The target was a DUF1798 family protein from Bacillaceae.

Target sequence: MNEERRLRLVHLTEELRRLNKEAETIYIEQVKEDDQYEADFFNVVKPFAEKVDKVRAEWLPLALLFVQEEKPLYLHPSQLQQTEENLEIVAIKSFYKATGKKRQMETFKSVEYVLQQLYRALQNKMTD

Starting minibinder sequence: MTPKQKAKIREIKKYVAIFLKAIKEGEATATDLLAFIIFAEQVLADLKSFPEEDAVIEAKKALRELIAYSERELAKF

Here is the predicted structure of the unmutated complex.
């Protein structure tokens, strides 16, 4: 993977970590804490979901290329694919009170784990 | 139903109408369609606790129709 693509992948990975944390914060602090919370689909949910969709769509091919070519320890293509799918769901389900807390929190954690592991693998390869 | 539940049913019907119109006019993206499905599934779960009055039955039917329509359109992507 060339240096330009590697730097792009680092950026996209950082952005997905930020978006996943933002979704978690919204879910905990706004949605689950406020009995009167009502999702604003067109002004809040849709723009957030579209932002996540754009970043994950560019992220996945680059992340798969990195893992296929450089074979970092403890990262497999299926984890990247599952994380991309989880981000699609997180971007929307985080805005709704009926979303089960235990499963949703586990999903945020699973996404963060894979993204953190990828970020670390990218940083190690950059120094080599 | 309580007045809060009646207000919720009115709001649900408003959102479903807006979403169906977006699909019918070709303005719903794949992301929109997925969001409509998730919205409708979550709202159906909320409505399990509502009494089975005609307005609630109609709202549940409309939500199920929104899901089915959104799924058919999403399959085209």
């Amino acid at each position: 993977m060339n240096e330009e693509r590697r730097l792009r992948l680092v950026h996209l990975t950082e952005e997905l970590r930020r978006l996943n944390k933002e979704a978690e914060t919204i879910y905990i602090e706004q949605v689950k804490e406020d009995d009167q919370y009502e999702a604003d689909f067109f002004n809040v949910v849709k723009p957030f979901a579209e932002k996540v969709d754009k970043v994950r769509a560019e992220w996945l091919p680059l992340a798969l290329l990195f893992v296929q070519e450089e074979k970092p320890l403890y990262l497999h293509p299926s984890q990247l694919q599952q994380t991309e799918e989880n981000l699609e769901i997180v971007a929307i389900k985080s805005f709704y009170k009926a979303t089960g807390k235990k499963r949703q929190m586990e999903t945020f954690k699973s996404v963060e784990y894979v993204l953190q592991q990828l970020y670390r693998a990218l940083q190690n390869k950059m120094t080599d | 139903m309580t007045p809060k539940q009646k207000a919720k049913i009115r709001e649900i019907k408003k959102y479903v109408a807006i979403f169906l119109k977006a699909i019918k006019e070709g303005e719903a993206t794949a992301t929109d369609l997925l969001a409509f499905i998730i919205f409708a599934e979550q709202v159906l779960a909320d409505l399990k606790s509502f009494p089975e009055e005609d307005a609630v039955i109609e709202a549940k039917k409309a939500l199920r129709e929104l899901i089915a329509y959104s799924e058919r359109e999403l399959a085209k992507f």

Every structure and binding effect described here was predicted by computation, not measured.

The first mutant had phenylalanine in place of the binder's Tyr15, a helix 1 residue with no steady hold on the target. With this mutation, predicted affinity fell below that of the starting design, which remained the template, the best design so far. The mutant could not be placed reliably on the target, and the contacts did not explain why losing a hydroxyl mattered.

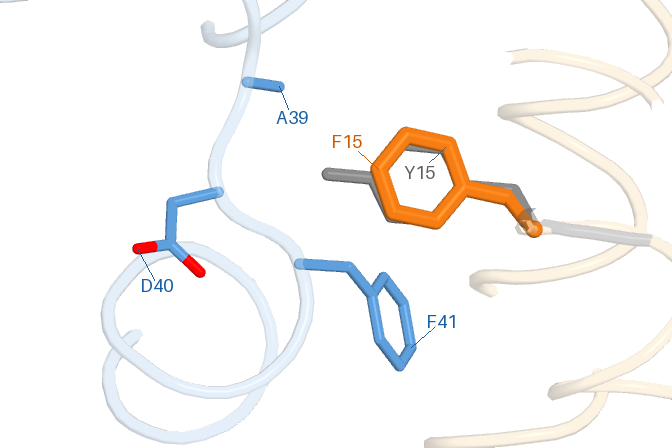
Phenylalanine (orange) in place of Tyr15 (gray), laid onto the template's pose, with target Ala39, Asp40 and Phe41 in blue. Here and below, any dashes link polar atoms that lie close in one sampled model; a bond that most other predictions lack is treated as absent in the text.

Glutamine was tried in place of Asp32, which lay in helix 2, formed a salt bridge with target Lys46 and sat near the like charge of target Glu50. Taken on its own, the mutation appeared to disfavor modelled binding and was dropped. No dependable complex emerged, but the salt bridge was probably worth more than any relief from repulsion.

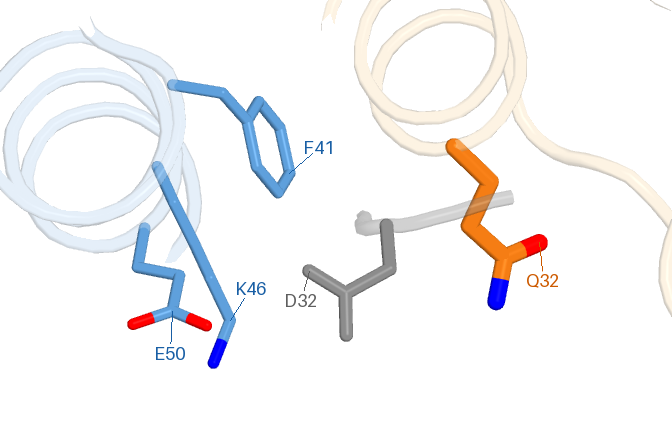
Glutamine in place of Asp32, with target Phe41, Lys46 and Glu50.

The next mutant combined phenylalanine in place of Lys8, tryptophan in place of Asp32 and lysine in place of Phe39. Lys8, in helix 1, had paired with target Glu38; in helix 2, Asp32 had paired with target Lys46 and Phe39 had grazed target Tyr96. Carrying all three, the binder was predicted to bind worse than the template, which was kept. Its position was uncertain. Removing both salt bridges was a plausible cause, though no single mutation could be blamed.

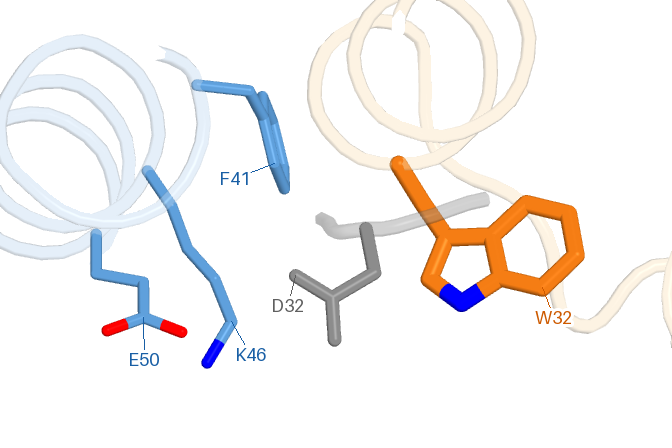
Tryptophan in place of Asp32, with target Phe41, Lys46 and Glu50.

Alanine in place of Phe36 shortened a helix 2 side chain that rested against target Phe41. The mutation was expected to weaken binding and was not retained. Although the new contacts were unresolved, a methyl group presumably could not cover the target's ring as another aromatic ring had.

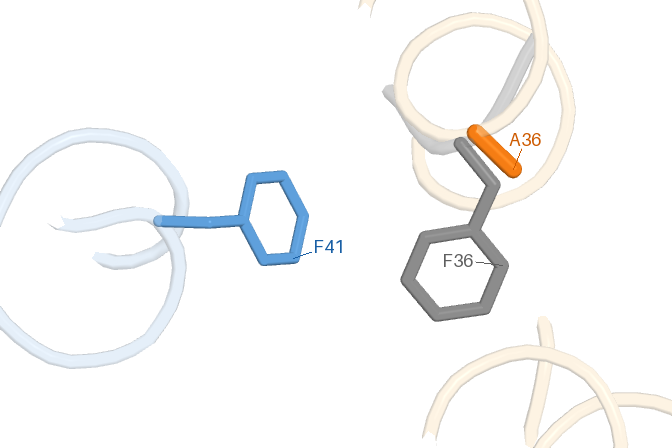
Alanine in place of Phe36, with target Phe41.

Farther along helix 2 came glutamate in place of Gln42, which lay against target Tyr96 and Ala98. This mutation tended to worsen computed binding, so the template stood. No clear binding arrangement was found. Since the two side chains are similar in shape, the likely fault was a negative charge where a neutral amide had met the target's loop.

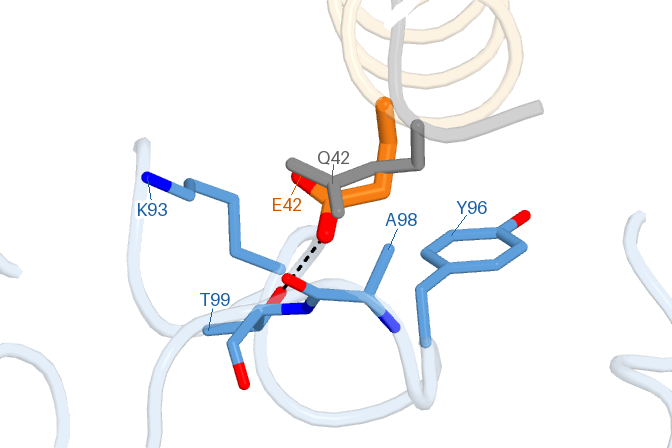
Glutamate in place of Gln42, with target Lys93, Tyr96, Ala98 and Thr99.

Another mutant had isoleucine in place of both Tyr15 and Phe19 in helix 1, and methionine in place of Asp46 in helix 2. Only Phe19 had made steady contacts, with target Phe41 and Phe42. With these mutations, affinity was predicted to decrease, and none was kept. The complex was poorly defined. Isoleucine may have spanned the two target rings less well than Phe19, but its effect was not isolated.

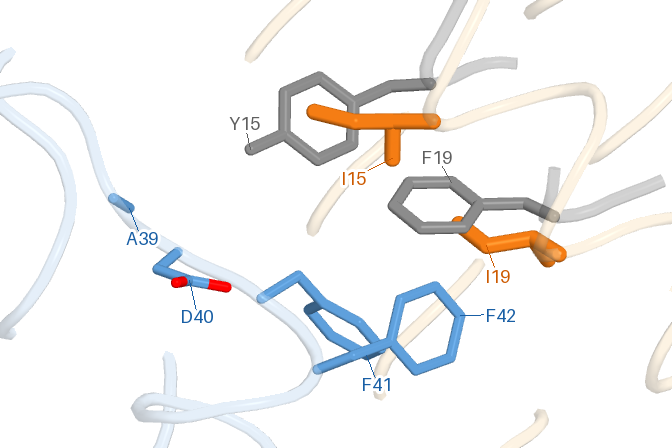
Isoleucine in place of Phe19 and of Tyr15, with target Ala39, Asp40, Phe41 and Phe42.

Tryptophan in place of both Ile18 and Asp32 was then combined with threonine in place of Phe36. Ile18, in helix 1, had touched target Phe42, while the other two had engaged target Lys46 and Phe41, respectively. Taken together, the mutations appeared to disfavor predicted binding and were discarded. The model offered no trustworthy placement, but the result agreed with the earlier single mutants that lacked the binder's Asp32 charge or Phe36 ring.

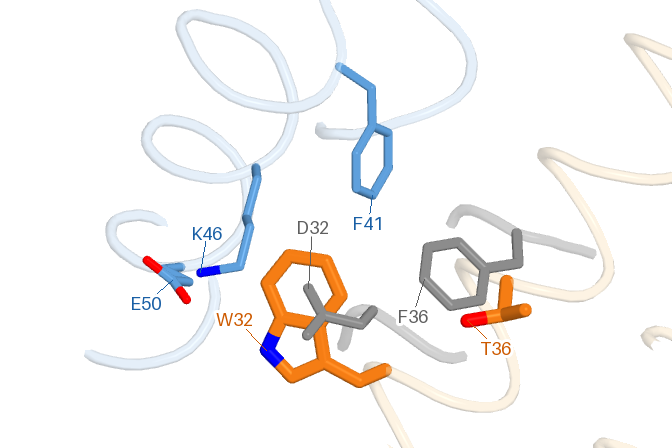
Tryptophan in place of Asp32 and threonine in place of Phe36, with target Phe41, Lys46 and Glu50.

Methionine in place of Leu34 altered a helix 2 residue that leaned on target Glu88 and Ile92. Carrying it, the binder was modelled as binding worse than the template, so leucine stayed. The mutant's contacts could not be assigned; perhaps the slender, flexible methionine filled this site less firmly.

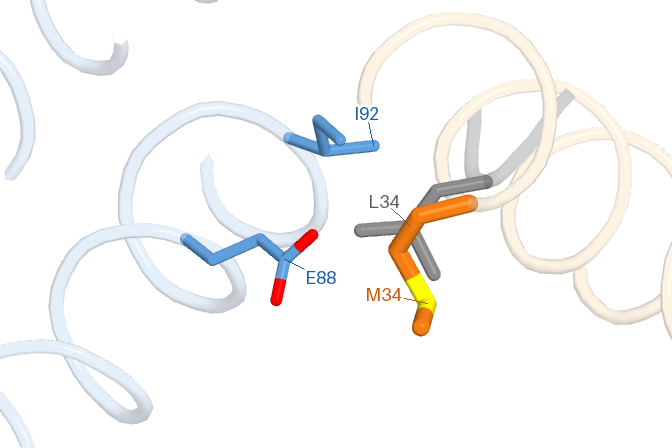
Methionine in place of Leu34, with target Glu88 and Ile92.

Histidine in place of Phe39 changed the helix 2 ring that only brushed target Tyr96. The mutation was expected to improve binding, and this mutant became the template. His39 settled against target Phe41 and Tyr96 and formed a hydrogen bond to the latter, although the binder's Gln42 lost its packing against target Ala98. A smaller ring with polar nitrogens apparently suited a tyrosine neighbor, offering both a flat face and a hydrogen-bonding partner.

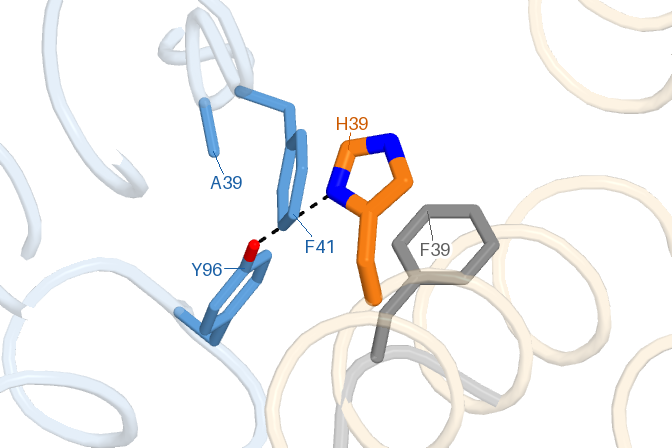
Histidine in place of Phe39, with target Ala39, Phe41 and Tyr96.

Next came tyrosine in place of Phe36, the binder's ring beside target Phe41. This mutation tended to improve computed binding and was carried forward with His39. Tyr36 met the same target residue, so the contacts did not explain the gain. Alongside the alanine and threonine mutants, the result suggested that this position preferred an aromatic ring and had room for a hydroxyl.

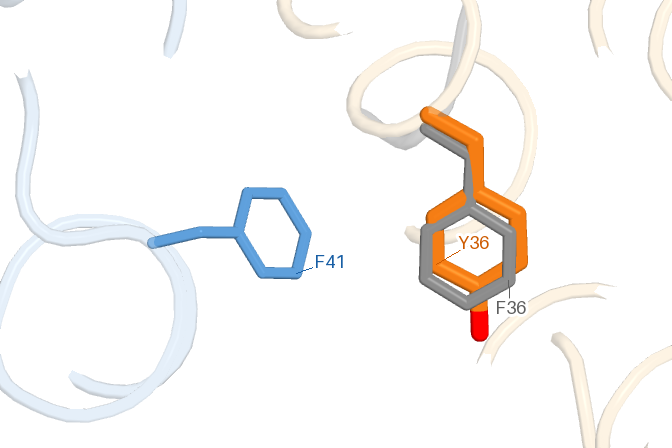
Tyrosine in place of Phe36, with target Phe41.

Threonine was put in place of Ile38, a helix 2 residue nestled against target Ile92, Lys93 and Tyr96. With this mutation, predicted affinity rose, and it joined the template. Thr38 kept the same neighbors, leaving no new contact to account for the result. Possibly a smaller, more polar side chain sat more comfortably beside the lysine and tyrosine.

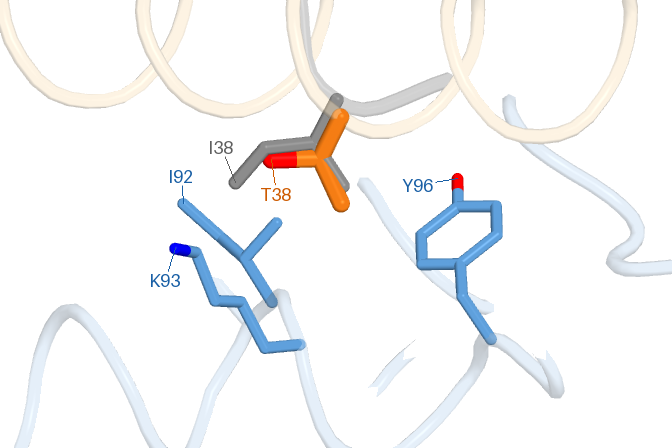
Threonine in place of Ile38, with target Ile92, Lys93 and Tyr96.

The following mutant had asparagine in place of Thr31, in helix 2. In the current template, this threonine hydrogen-bonded to target Asp53, Arg56 and Glu88 and pressed against target Asp53, Glu88 and Ile92. Taken on its own, the mutation appeared to disfavor modelled binding and was set aside. Asn31 retained only the packing against target Asp53. Its amide probably could not reproduce the geometry of the threonine hydroxyl among those charged residues.

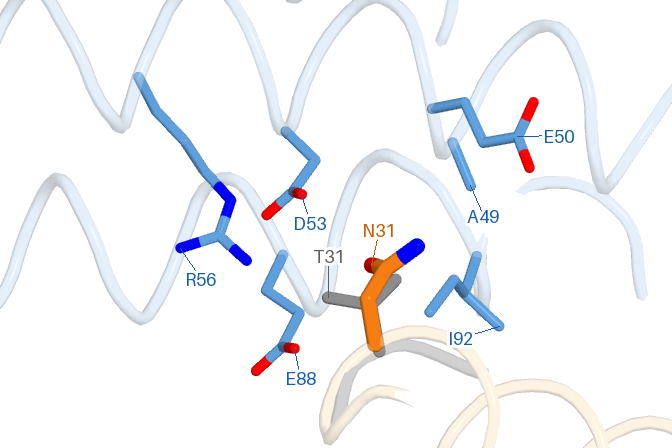
Asparagine in place of Thr31, with target residues including Asp53, Arg56, Glu88 and Ile92.

Methionine in place of Tyr15, phenylalanine in place of Leu34 and arginine in place of Leu74 were tried together. By then Tyr15 touched target Phe42, Leu34 still met target Glu88 and Ile92, and Leu74, in helix 3, had no consistent target partner. Carrying these mutations, the binder was predicted to bind better than the template and replaced it. Met15 made no steady contact, Phe34 reached target Ile89 and Lys93 as well as Glu88 and Ile92, and Arg74 formed a salt bridge with target Glu88. Broader packing and the new charge pair may both have helped, but their contributions could not be separated.

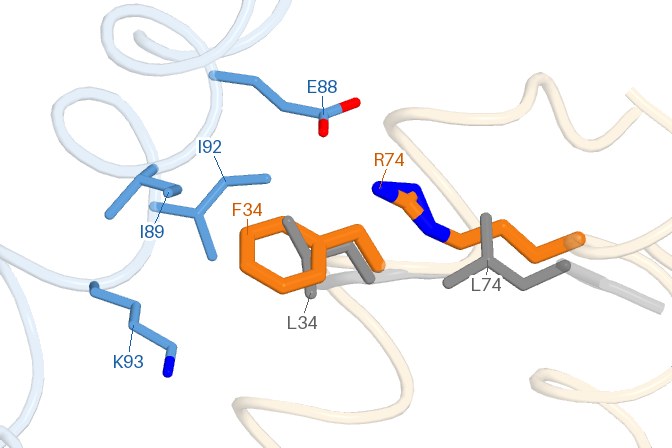
Phenylalanine in place of Leu34 and arginine in place of Leu74, with target Glu88, Ile89, Ile92 and Lys93.

A further mutant had glutamine in place of Lys8 and tyrosine in place of both Phe34 and Ala35. Lys8 had paired with target Glu38, Phe34 had covered the patch around target Ile89 and Ile92, and Ala35 had tucked against target Phe41 and Ile92. The combination was expected to weaken binding greatly and was rejected. No credible complex was obtained. Tyrosine may have crowded the space that held alanine, although removing the charge at binder position 8 or adding a hydroxyl at 34 could also have contributed.

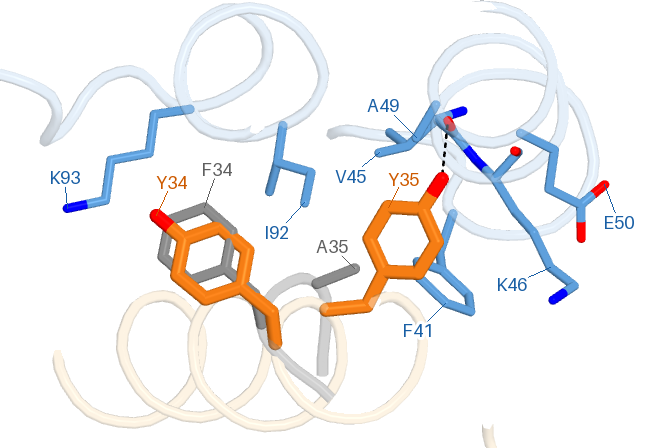
Tyrosine in place of Phe34 and of Ala35, with target residues including Phe41, Val45, Ala49, Ile92 and Lys93.

Then came glutamate in place of Arg10, a helix 1 residue without a steady target contact. This mutation tended to leave computed binding about as it was, and the template was retained. Glu10 also stayed clear of the target, which probably explained why the charge reversal was tolerated. Elsewhere, the binder's Thr31 gained packing against target Asp53 and Ile92.

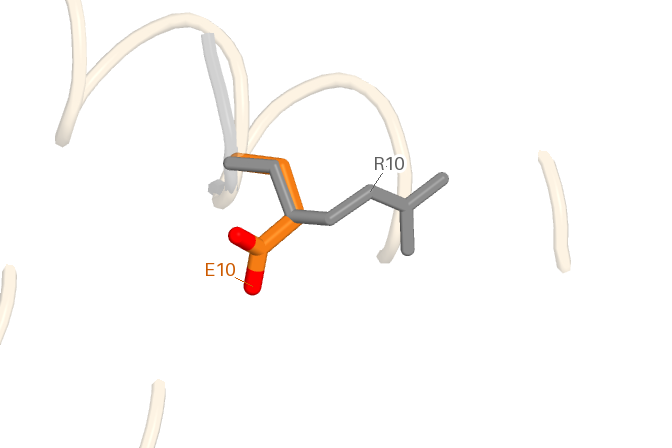
Glutamate in place of Arg10, with no target residue near enough to be drawn.

Lysine in place of Glu27 reversed a charge at a binder loop position that had no regular target partner. With this mutation, predicted affinity stayed roughly level, and the template did not change. Lys27 found no partner either, a likely reason for the neutral result. The binder's Thr31 picked up packing against target Asp53 and Glu88 without evident benefit.

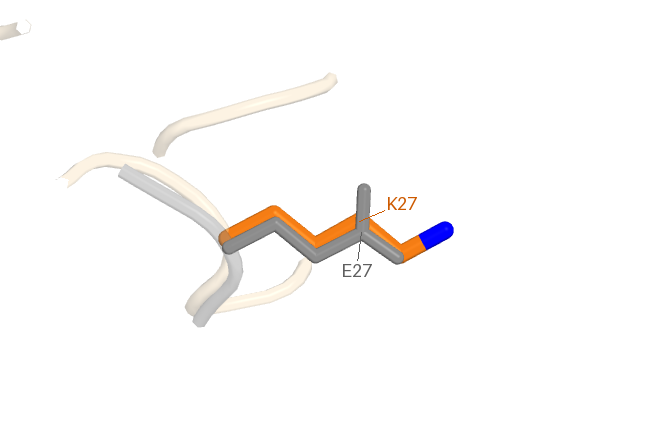
Lysine in place of Glu27, with no target residue near enough to be drawn.

The best design overall carried Met15, Phe34, Tyr36, Thr38, His39 and Arg74. It was predicted to bind far better than the starting design, and its interface was modelled with confidence.

Final sequence: MTPKQKAKIREIKKMVAIFLKAIKEGEATATDLFAYITHAEQVLADLKSFPEEDAVIEAKKALRELIAYSERERAKF

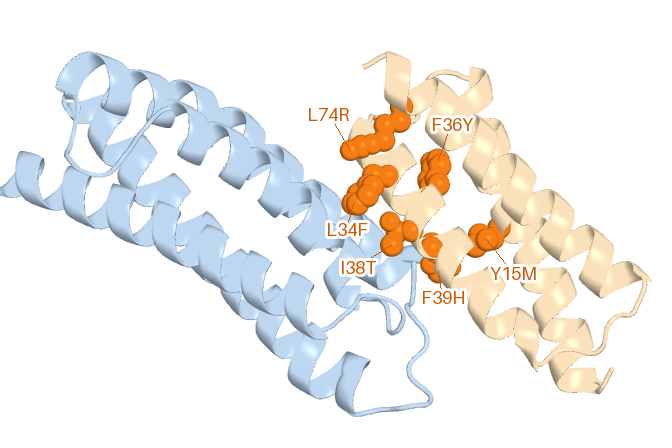
The whole final complex, with the target pale blue, the binder pale orange and the side chains that differ from the start as orange spheres.

The predictions favored a binder whose helix 2 carried most of the interface. They preferred aromatic Tyr36 against target Phe41, hydrogen-bonding His39 beside target Tyr96, and small, polar Thr38 against target Ile92 and Tyr96. They also favored Thr31 among target Asp53, Arg56 and Glu88, acidic Asp32 opposite target Lys46, and neutral Gln42, which in the final model hydrogen-bonded to the backbone of target Lys97 and Ala98.

Other preferences rested on combined mutations and were less certain: broad Phe34 and small Ala35 against target Ile92, hydrophobic Ile18 and Phe19 on target Phe42, and positive Lys8 and Arg74 facing target Glu38 and Glu88, respectively. On the binder, the predictions argued against removing the charge at 32 or the ring at 36, against asparagine at 31, methionine at 34 or glutamate at 42, and more tentatively against bulk at 35.